User: The target is a VOC domain-containing protein: MEMSLHHVQLSGPSGCEDDARAFWVGFLGLVEVPKPEALRARGGAWFRAEGGLEVHVGIEADFRPAAKAHPGIAVVDVEALSRAVADAGRPVTWDENVPGLRRFHTTDPMGNRLEFQQRSAPGGRS
The starting minibinder is: SEEEKLKILVEKAKKLLKIYTESGGVYSEELKKSMERYIEKNKDNLTALIIIVENLAKQVKALNPEEKEFAEAVLEEVERIKQ

This is the structural model for those sequences.
């Protein structure tokens, strides 16, 4: 079975779109992509990273962020990102339990847990 | 000076945002307004403005061939500001 990730669904409370845009577009540099018209009344916003990953932020009544569940996102320079996250006053928690893997956890503005890790040099199947 | 750097980066961010929203397909006035507020919130934060300008310039470069040279010039100026 061949599978690939199409998108990650995250949630936030009503009105979180402003904070989501500031974070995913302004801070992380993703592009906002239009939602299908049938879904626009639900609120939220959709974003796309280079390489095709989409992040979908949906509105959830009585939203509470999950304590453990989170996306793991590979980035070009995890060290530079960690400094930018810390400089923005957001948590940076490094996990060094796996030799050779550089990764840290943070939260988005709505409290969703996020993991960023150093993207490996290309060496996968071609 | 840092004050001059901040003013330059705010001006570049606003111009890049306009180009980005007008040339990449109109997604919503909400995106433009959200980003305008984010730029204003960070108008005195050099590190944040560098990130915003770099991100917008890279997206403009990818999405708008007519503005590629402008976006590249902005990225070069950001590198000088980081010095």
């Amino acid at each position: 079975m061949e599978m690939s990730l199409h998108h990650v669904q995250l949630s936030g409370p009503s009105g979180c779109e402003d904070d989501a845009r500031a974070f995913w577009v302004g801070f992380l540099g993703l592009v906002e992509v239009p939602k299908p018209e049938a879904l626009r009344a639900r609120g939220g916003a959709w974003f796309r990273a280079e390489g095709g990953l989409e992040v979908h932020v949906g509105i959830e009544a009585d939203f509470r962020p999950a304590a453990k569940a989170h996306p793991g996102i590979a980035v070009v320079d995890v060290e530079a990102l960690s400094r930018a996250v810390a400089d923005a006053g957001r948590p940076v928690t490094w996990d060094e339990n796996v030799p050779g893997l550089r990764r840290f956890h943070t939260t988005d503005p709505m409290g969703n847990r996020l993991e960023f890790q150093q993207r490996s040099a290309p060496g996968g199947r071609s | 000076s840092e004050e001059e750097k901040l003013k330059i980066l705010v001006e570049k961010a606003k111009k890049l945002l306009k180009i980005y929203t007008e040339s990449g397909g109109v997604y919503s006035e909400e995106l433009k307004k959200s980003m305008e507020r984010y730029i204003e919130k960070n108008k005195d934060n050099l590190t944040a403005l560098i990130i915003i300008v770099e991100n917008l310039a890279k997206q403009v470069k990818a999405l708008n061939p007519e503005e590629k040279e402008f976006a590249e010039a902005v990225l070069e100026e950001v590198e000088r500001i980081k010095q």

Advisor: Every structure and binding outcome discussed here comes from computation, not measurement.

User: The first swap is M35L, in the binder's second helix, where methionine rests against target V25 and G26. Is it likely to strengthen predicted binding?

Advisor: Yes, likely, and this design becomes the incumbent. L35 only grazes target R21, A22, V25 and G26, while binder I52 now meets target G26. The shorter, less flexible leucine may let the helices settle closer while staying hydrophobic.

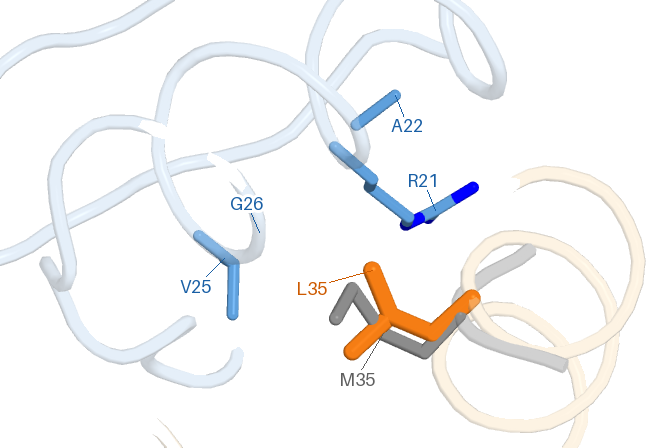
M35L near target R21, A22, V25 and G26, with the old side chain gray, the new one orange and target residues blue. Throughout, dashed lines are the polar contacts of just the one model drawn; the text follows the consensus of the predictions, so the two can differ.

User: Binder I51, in the third helix, leans on target F27. Is the I51T version predicted to bind better than the incumbent?

Advisor: No, it is a poorer binder in the prediction, so I51 stays. Threonine merely brushes target G26 and F27. Being smaller and more polar, it probably covers the aromatic ring less well.

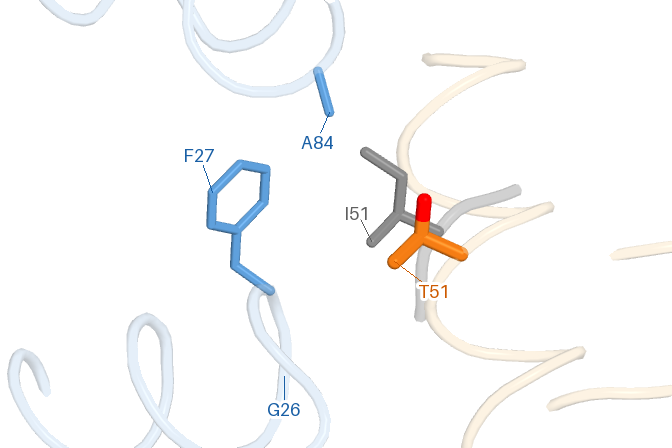
I51T beside target G26, F27 and A84.

User: Binder Y20, in the first helix, grazes target V31, and Y38, in the second, lies against target A22 and G26. Does Y20E with Y38R sacrifice predicted strength?

Advisor: Yes, a great deal, and both swaps are dropped. The design has no reliable placement on the target. Charged R38 may suit that small nonpolar patch badly, but its effect cannot be separated from that of E20.

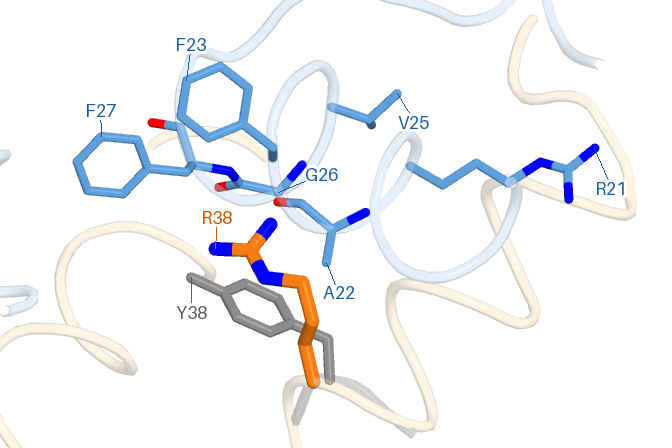
Y38R overlaid on the incumbent's pose, near target A22, G26 and F27.

User: Binder L31, in the second helix, contacts target R21 and V25. N55, in the third, hydrogen-bonds to the backbone of target G26 and F27 and touches G29. Does L31A with N55D improve modelled binding, or is it a liability?

Advisor: It is a severe predicted liability, and the incumbent stands. No dependable binding arrangement emerges. Alanine removes hydrophobic bulk, and aspartate cannot donate hydrogen bonds as asparagine does, so either swap could be responsible.

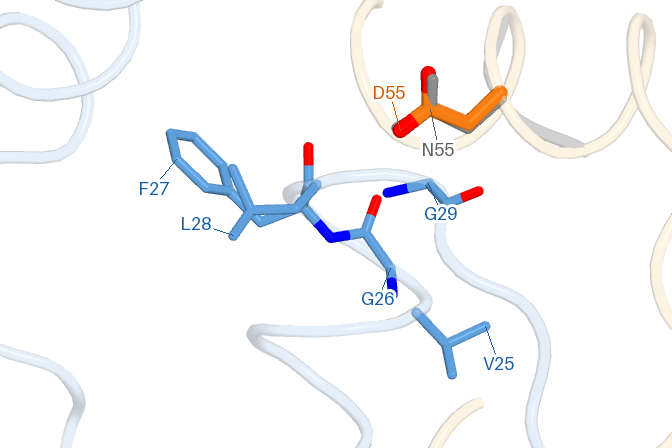
N55D superimposed on the incumbent's pose, near target G26, F27 and G29.

User: Next come V26A, R37P, I51L and Q59P. Binder V26 has no lasting contact, R37 forms a salt bridge with target D18, and I51 meets target F27. Q59 hydrogen-bonds to the backbone of target G29 and L30 and touches V31. Is this a predicted improvement?

Advisor: No, it is about on par, so the incumbent remains. L51 still covers target F27 and A26 skims target E32, but neither proline engages the target.

Binder Y27, E30 and L35 gain contacts with target V33, R21 and A22, respectively. Binder L31 loses target R21, and Y38 and I52 lose target G26. The gains may offset the losses, which suggests the R37 and Q59 interactions are dispensable in this combination.

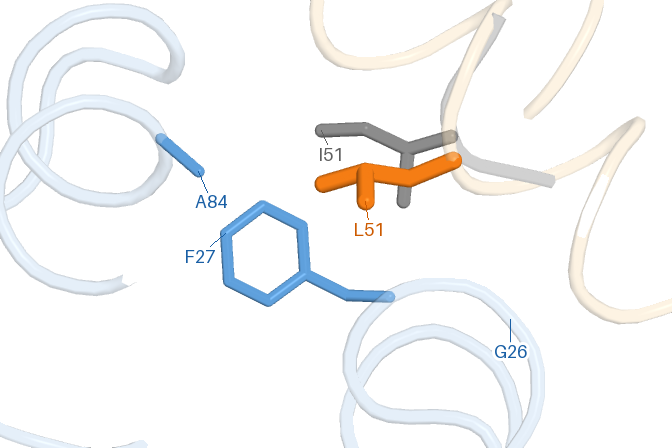
I51L next to target G26, F27 and A84.

User: Binder L31 lies against target R21 and V25, while S34, a helical turn away, hydrogen-bonds to target D18 and touches R21. If L31I and S34H were the only differences from the incumbent, would predicted binding remain the same?

Advisor: No, it would fall sharply, and neither is kept. The design's position on the target is uncertain. Histidine may crowd the space serine occupies, and isoleucine's branching near the backbone may fit less well than leucine's shape.

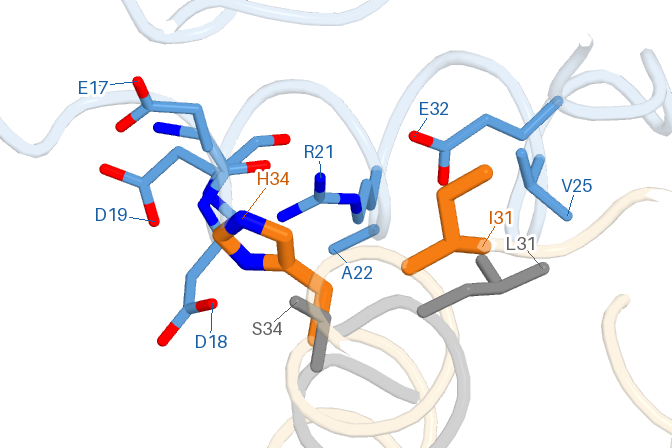
S34H and L31I laid over the incumbent's pose, near target D18, R21, V25 and E32.

User: Is S34K alone, replacing that serine beside target D18 and R21, likely to strengthen predicted binding?

Advisor: No, it probably weakens it greatly, so serine stays. No trustworthy complex is predicted. Although lysine could in principle pair with target D18, it is probably too long for this spot, and it brings positive charge near target R21.

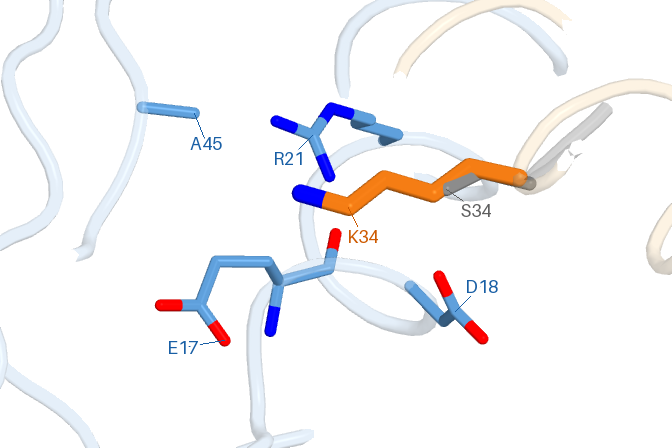
S34K placed on the incumbent's pose, near target E17, D18 and R21.

User: Binder E30, in the second helix, lightly touches target R21. Is the E30K version expected to bind better than the incumbent?

Advisor: No, it is predicted to be a much poorer binder and is set aside. K30 holds no consistent contact. Reversing the charge near an arginine could matter in this setting, but such a faint original contact hardly explains so large a drop.

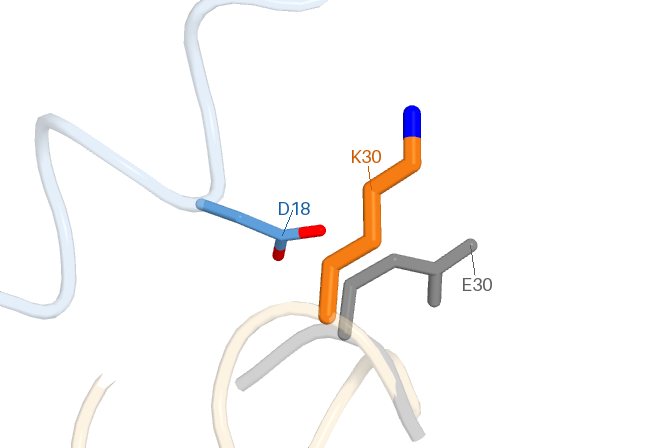
E30K near target D18, with the earlier binder overlaid on the new pose.

User: Binder Y38 sits on target A22 and G26, and Q59 meets the target's loop at G29, L30 and V31. Does Y38R with Q59E sacrifice modelled strength?

Advisor: Yes, predicted strength drops steeply and the incumbent holds. The design finds no convincing placement. Both designs containing R38 fare badly, which casts suspicion on it, though neither isolates it. E59 may also sit poorly near backbone carbonyls.

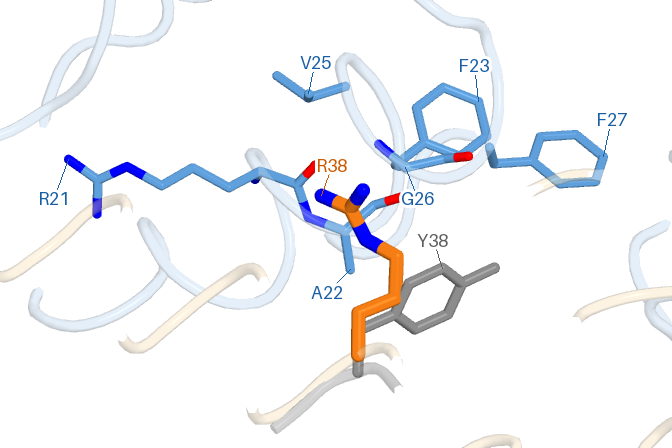
Y38R, from the design with Q59E, overlaid on the incumbent's pose near target A22, G26 and F27.

User: Does L31F, replacing the leucine against target R21 and V25, improve predicted binding, or is it a liability?

Advisor: It is a major liability in the prediction, so leucine stays. The complex cannot be modelled with confidence. Phenylalanine is hydrophobic too, so this position probably depends on shape, and a broad, rigid ring may not fit.

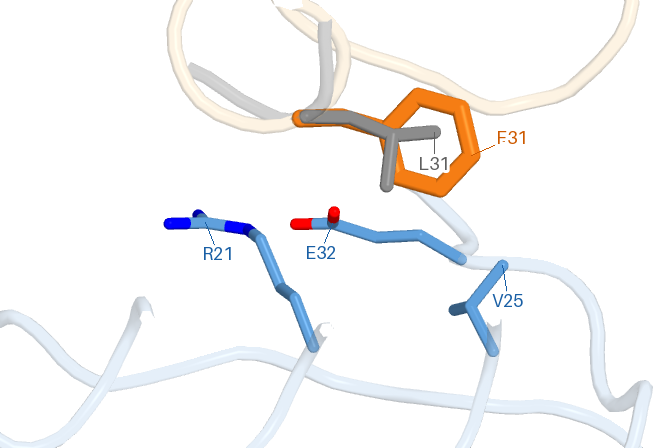
L31F superimposed on the incumbent's pose, near target R21, V25 and E32.

User: Consider V26N, R37M, Y38A and Q59F. Binder V26 lacks a regular partner, R37 pairs with target D18, Y38 covers target A22 and G26, and Q59 meets target G29 to V31. Is this a predicted improvement over the incumbent?

Advisor: No, it is a large predicted step backward and is discarded. The binder shifts, none of the new residues holds a contact, and binder I52 leaves target G26. Because an earlier design tolerates changes at 26, 37 and 59, losing the Y38 ring is a plausible cause, though unproven.

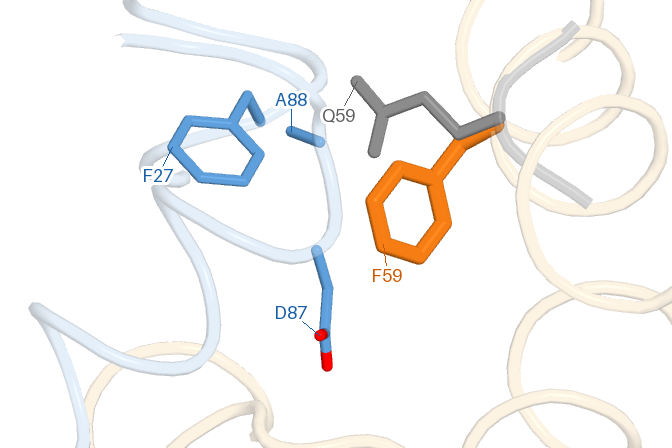
Q59F near target F27, D87 and A88, with the earlier binder laid over the new pose.

User: Binder Y27, in the second helix, and A48, in the third, have no persistent target contacts. If Y27Q and A48M were the only differences, would predicted binding remain the same?

Advisor: No, it would increase greatly, and this design becomes the incumbent. M48 reaches target F27 and A88, while Q27 has no regular partner. Binder I51 gains target A84, Q59 hydrogen-bonds to the backbone of target V25, and I52 loses target G26. Methionine plausibly fills hydrophobic space that alanine cannot reach, but neither swap is tested alone.

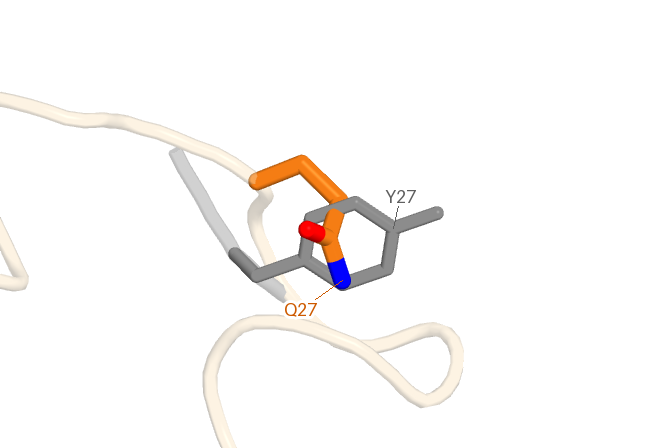
Y27Q, with no target residue near enough to be drawn.

User: Binder E67 sits in a loop without a sustained target contact. Is E67A likely to strengthen predicted binding?

Advisor: No, it is probably neutral, and E67 stays. Alanine does not engage the target either, which likely explains the tie. Binder L31 picks up target E32, and Q59 loses its bond to the backbone of target V25.

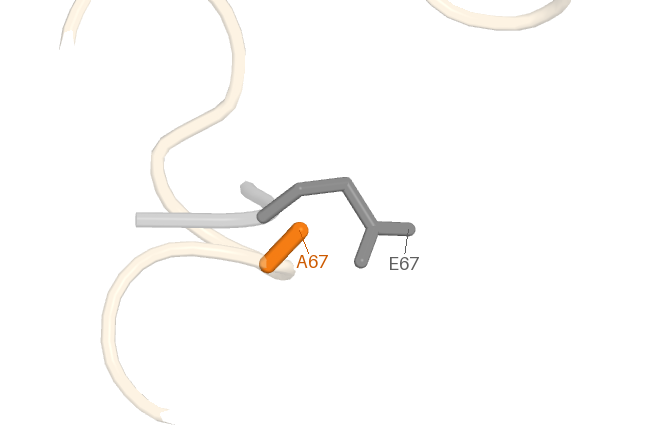
E67A, with no target residue close enough to appear.

User: Binder Y38 now contacts target A22, G26 and F27. Is the Y38W version predicted to be a better binder?

Advisor: No, it is a far poorer one in the prediction, so tyrosine stays. W38 touches the same target residues, and the changes at binder L31 and Q59 match those in the neutral E67A design. The contacts therefore do not explain the drop, though the larger ring may fit awkwardly.

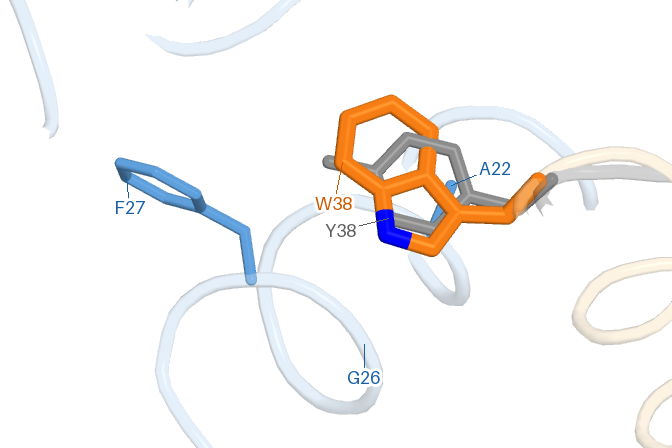
Y38W against target A22, G26 and F27.

User: Binder L31 meets target R21 and V25, and Y38 meets target A22, G26 and F27. M48 and I51 share target F27 and reach A88 and A84, respectively. Do L31Y, Y38W, M48Y and I51E together sacrifice predicted strength?

Advisor: Yes, heavily, and none is retained. No credible arrangement is predicted. W38 already fares badly alone, the tyrosines may add crowding, and E51 puts charge against a hydrophobic patch. Their separate shares are unknown.

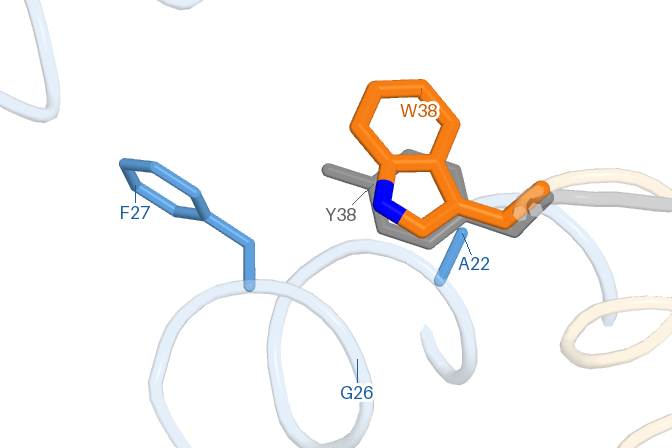
Y38W, from the combined design, overlaid on the incumbent's pose near target A22, G26 and F27.

User: Binder V26 now touches target P34, and E30 grazes target R21. S34 hydrogen-bonds to target D18 and touches R21, while L63, in the third helix, skims target V31. Do V26E, E30K, S34A and L63F improve modelled binding, or are they a liability?

Advisor: They improve predicted binding, giving a new incumbent. F63 rests against target V31, K30 lies along target R21, and A34 stays against target D18 and R21 without the hydrogen bond. E26 has no lasting contact, and binder Q59 loses target V25 and V31.

The larger F63 may cover the valine better, and alanine is compact and favors helices, but no single swap can take the credit. E30K fares badly alone in an earlier design, so its effect may depend on its surroundings.

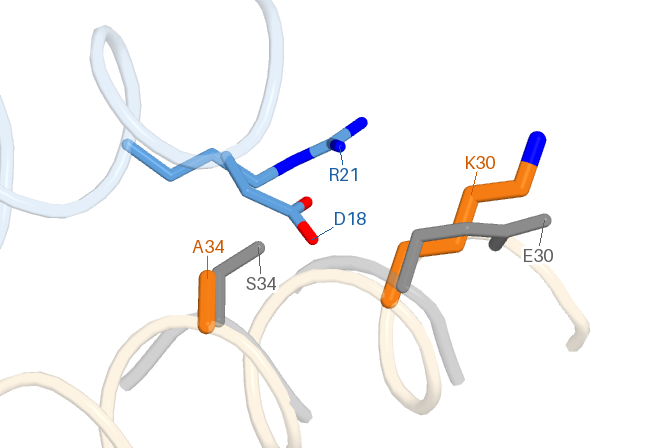
S34A and E30K beside target D18 and R21.

User: Binder A34 contacts target D18 and R21, and L35 brushes target R21, A22, V25 and G26. R37 pairs with target D18, and Q59 bonds to the backbone of target L30. Is the design with A34R, L35F, R37N and Q59Y a predicted improvement?

Advisor: No, it is a big predicted step backward, and the incumbent stays. Its placement is unreliable. R34 echoes the bulky histidine and lysine tried there, and F35 may add crowding, but the swaps cannot be disentangled.

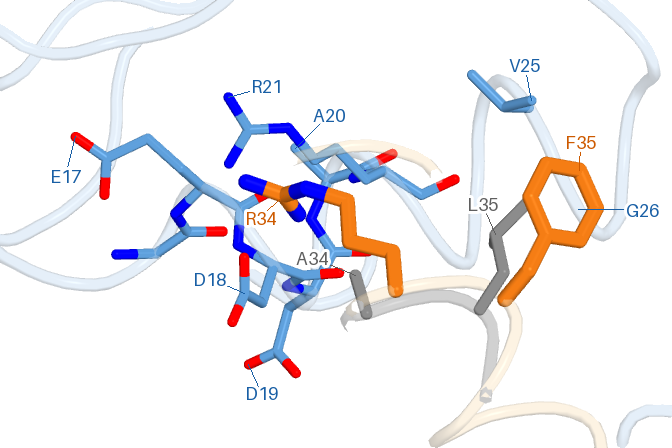
A34R and L35F laid over the incumbent's pose, near target D18, R21, V25 and G26.

User: Which design comes out best overall?

Advisor: The one carrying V26E, Y27Q, E30K, S34A, M35L, A48M and L63F, which is predicted to bind far better than the start, with a confidently modelled interface: SEEEKLKILVEKAKKLLKIYTESGGEQSEKLKKALERYIEKNKDNLTMLIIIVENLAKQVKAFNPEEKEFAEAVLEEVERIKQ

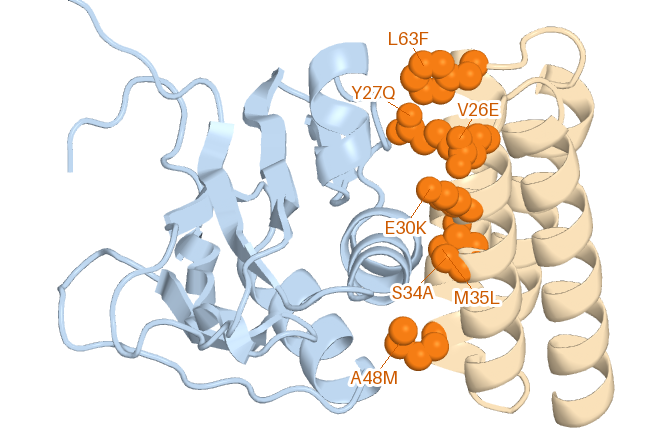
The final complex, with the target pale blue, the binder pale orange and side chains that differ from the start as orange spheres.

User: What does this target want from a binder?

Advisor: The predictions favor closely fitted side chains from the binder's second and third helices. Along the target helix from D18 to F27, they favor leucine at binder positions 31 and 35, tyrosine at 38, and a small alanine or serine at 34. Around target F27, A84 and A88, they favor aliphatic bulk: isoleucine or perhaps leucine at 51, and methionine at 48, though that arrives only alongside Q27.

In the best design, binder N55 hydrogen-bonds to the backbone of target G26 and F27, and F63 covers target V31. Binder Q27 now hydrogen-bonds to target E32 and the V33 backbone and touches P34, while T47 meets target D87. None of these is tested alone. The bonds from binder R37 to target D18 and from Q59 to target L30 appear more negotiable.

The predictions argue against phenylalanine at binder position 31, lysine at 34, tryptophan at 38 and threonine at 51. Combined swaps also cast doubt on other large residues at 34, arginine or alanine at 38, and aspartate at 55, while lysine at 30 is favored only in combination.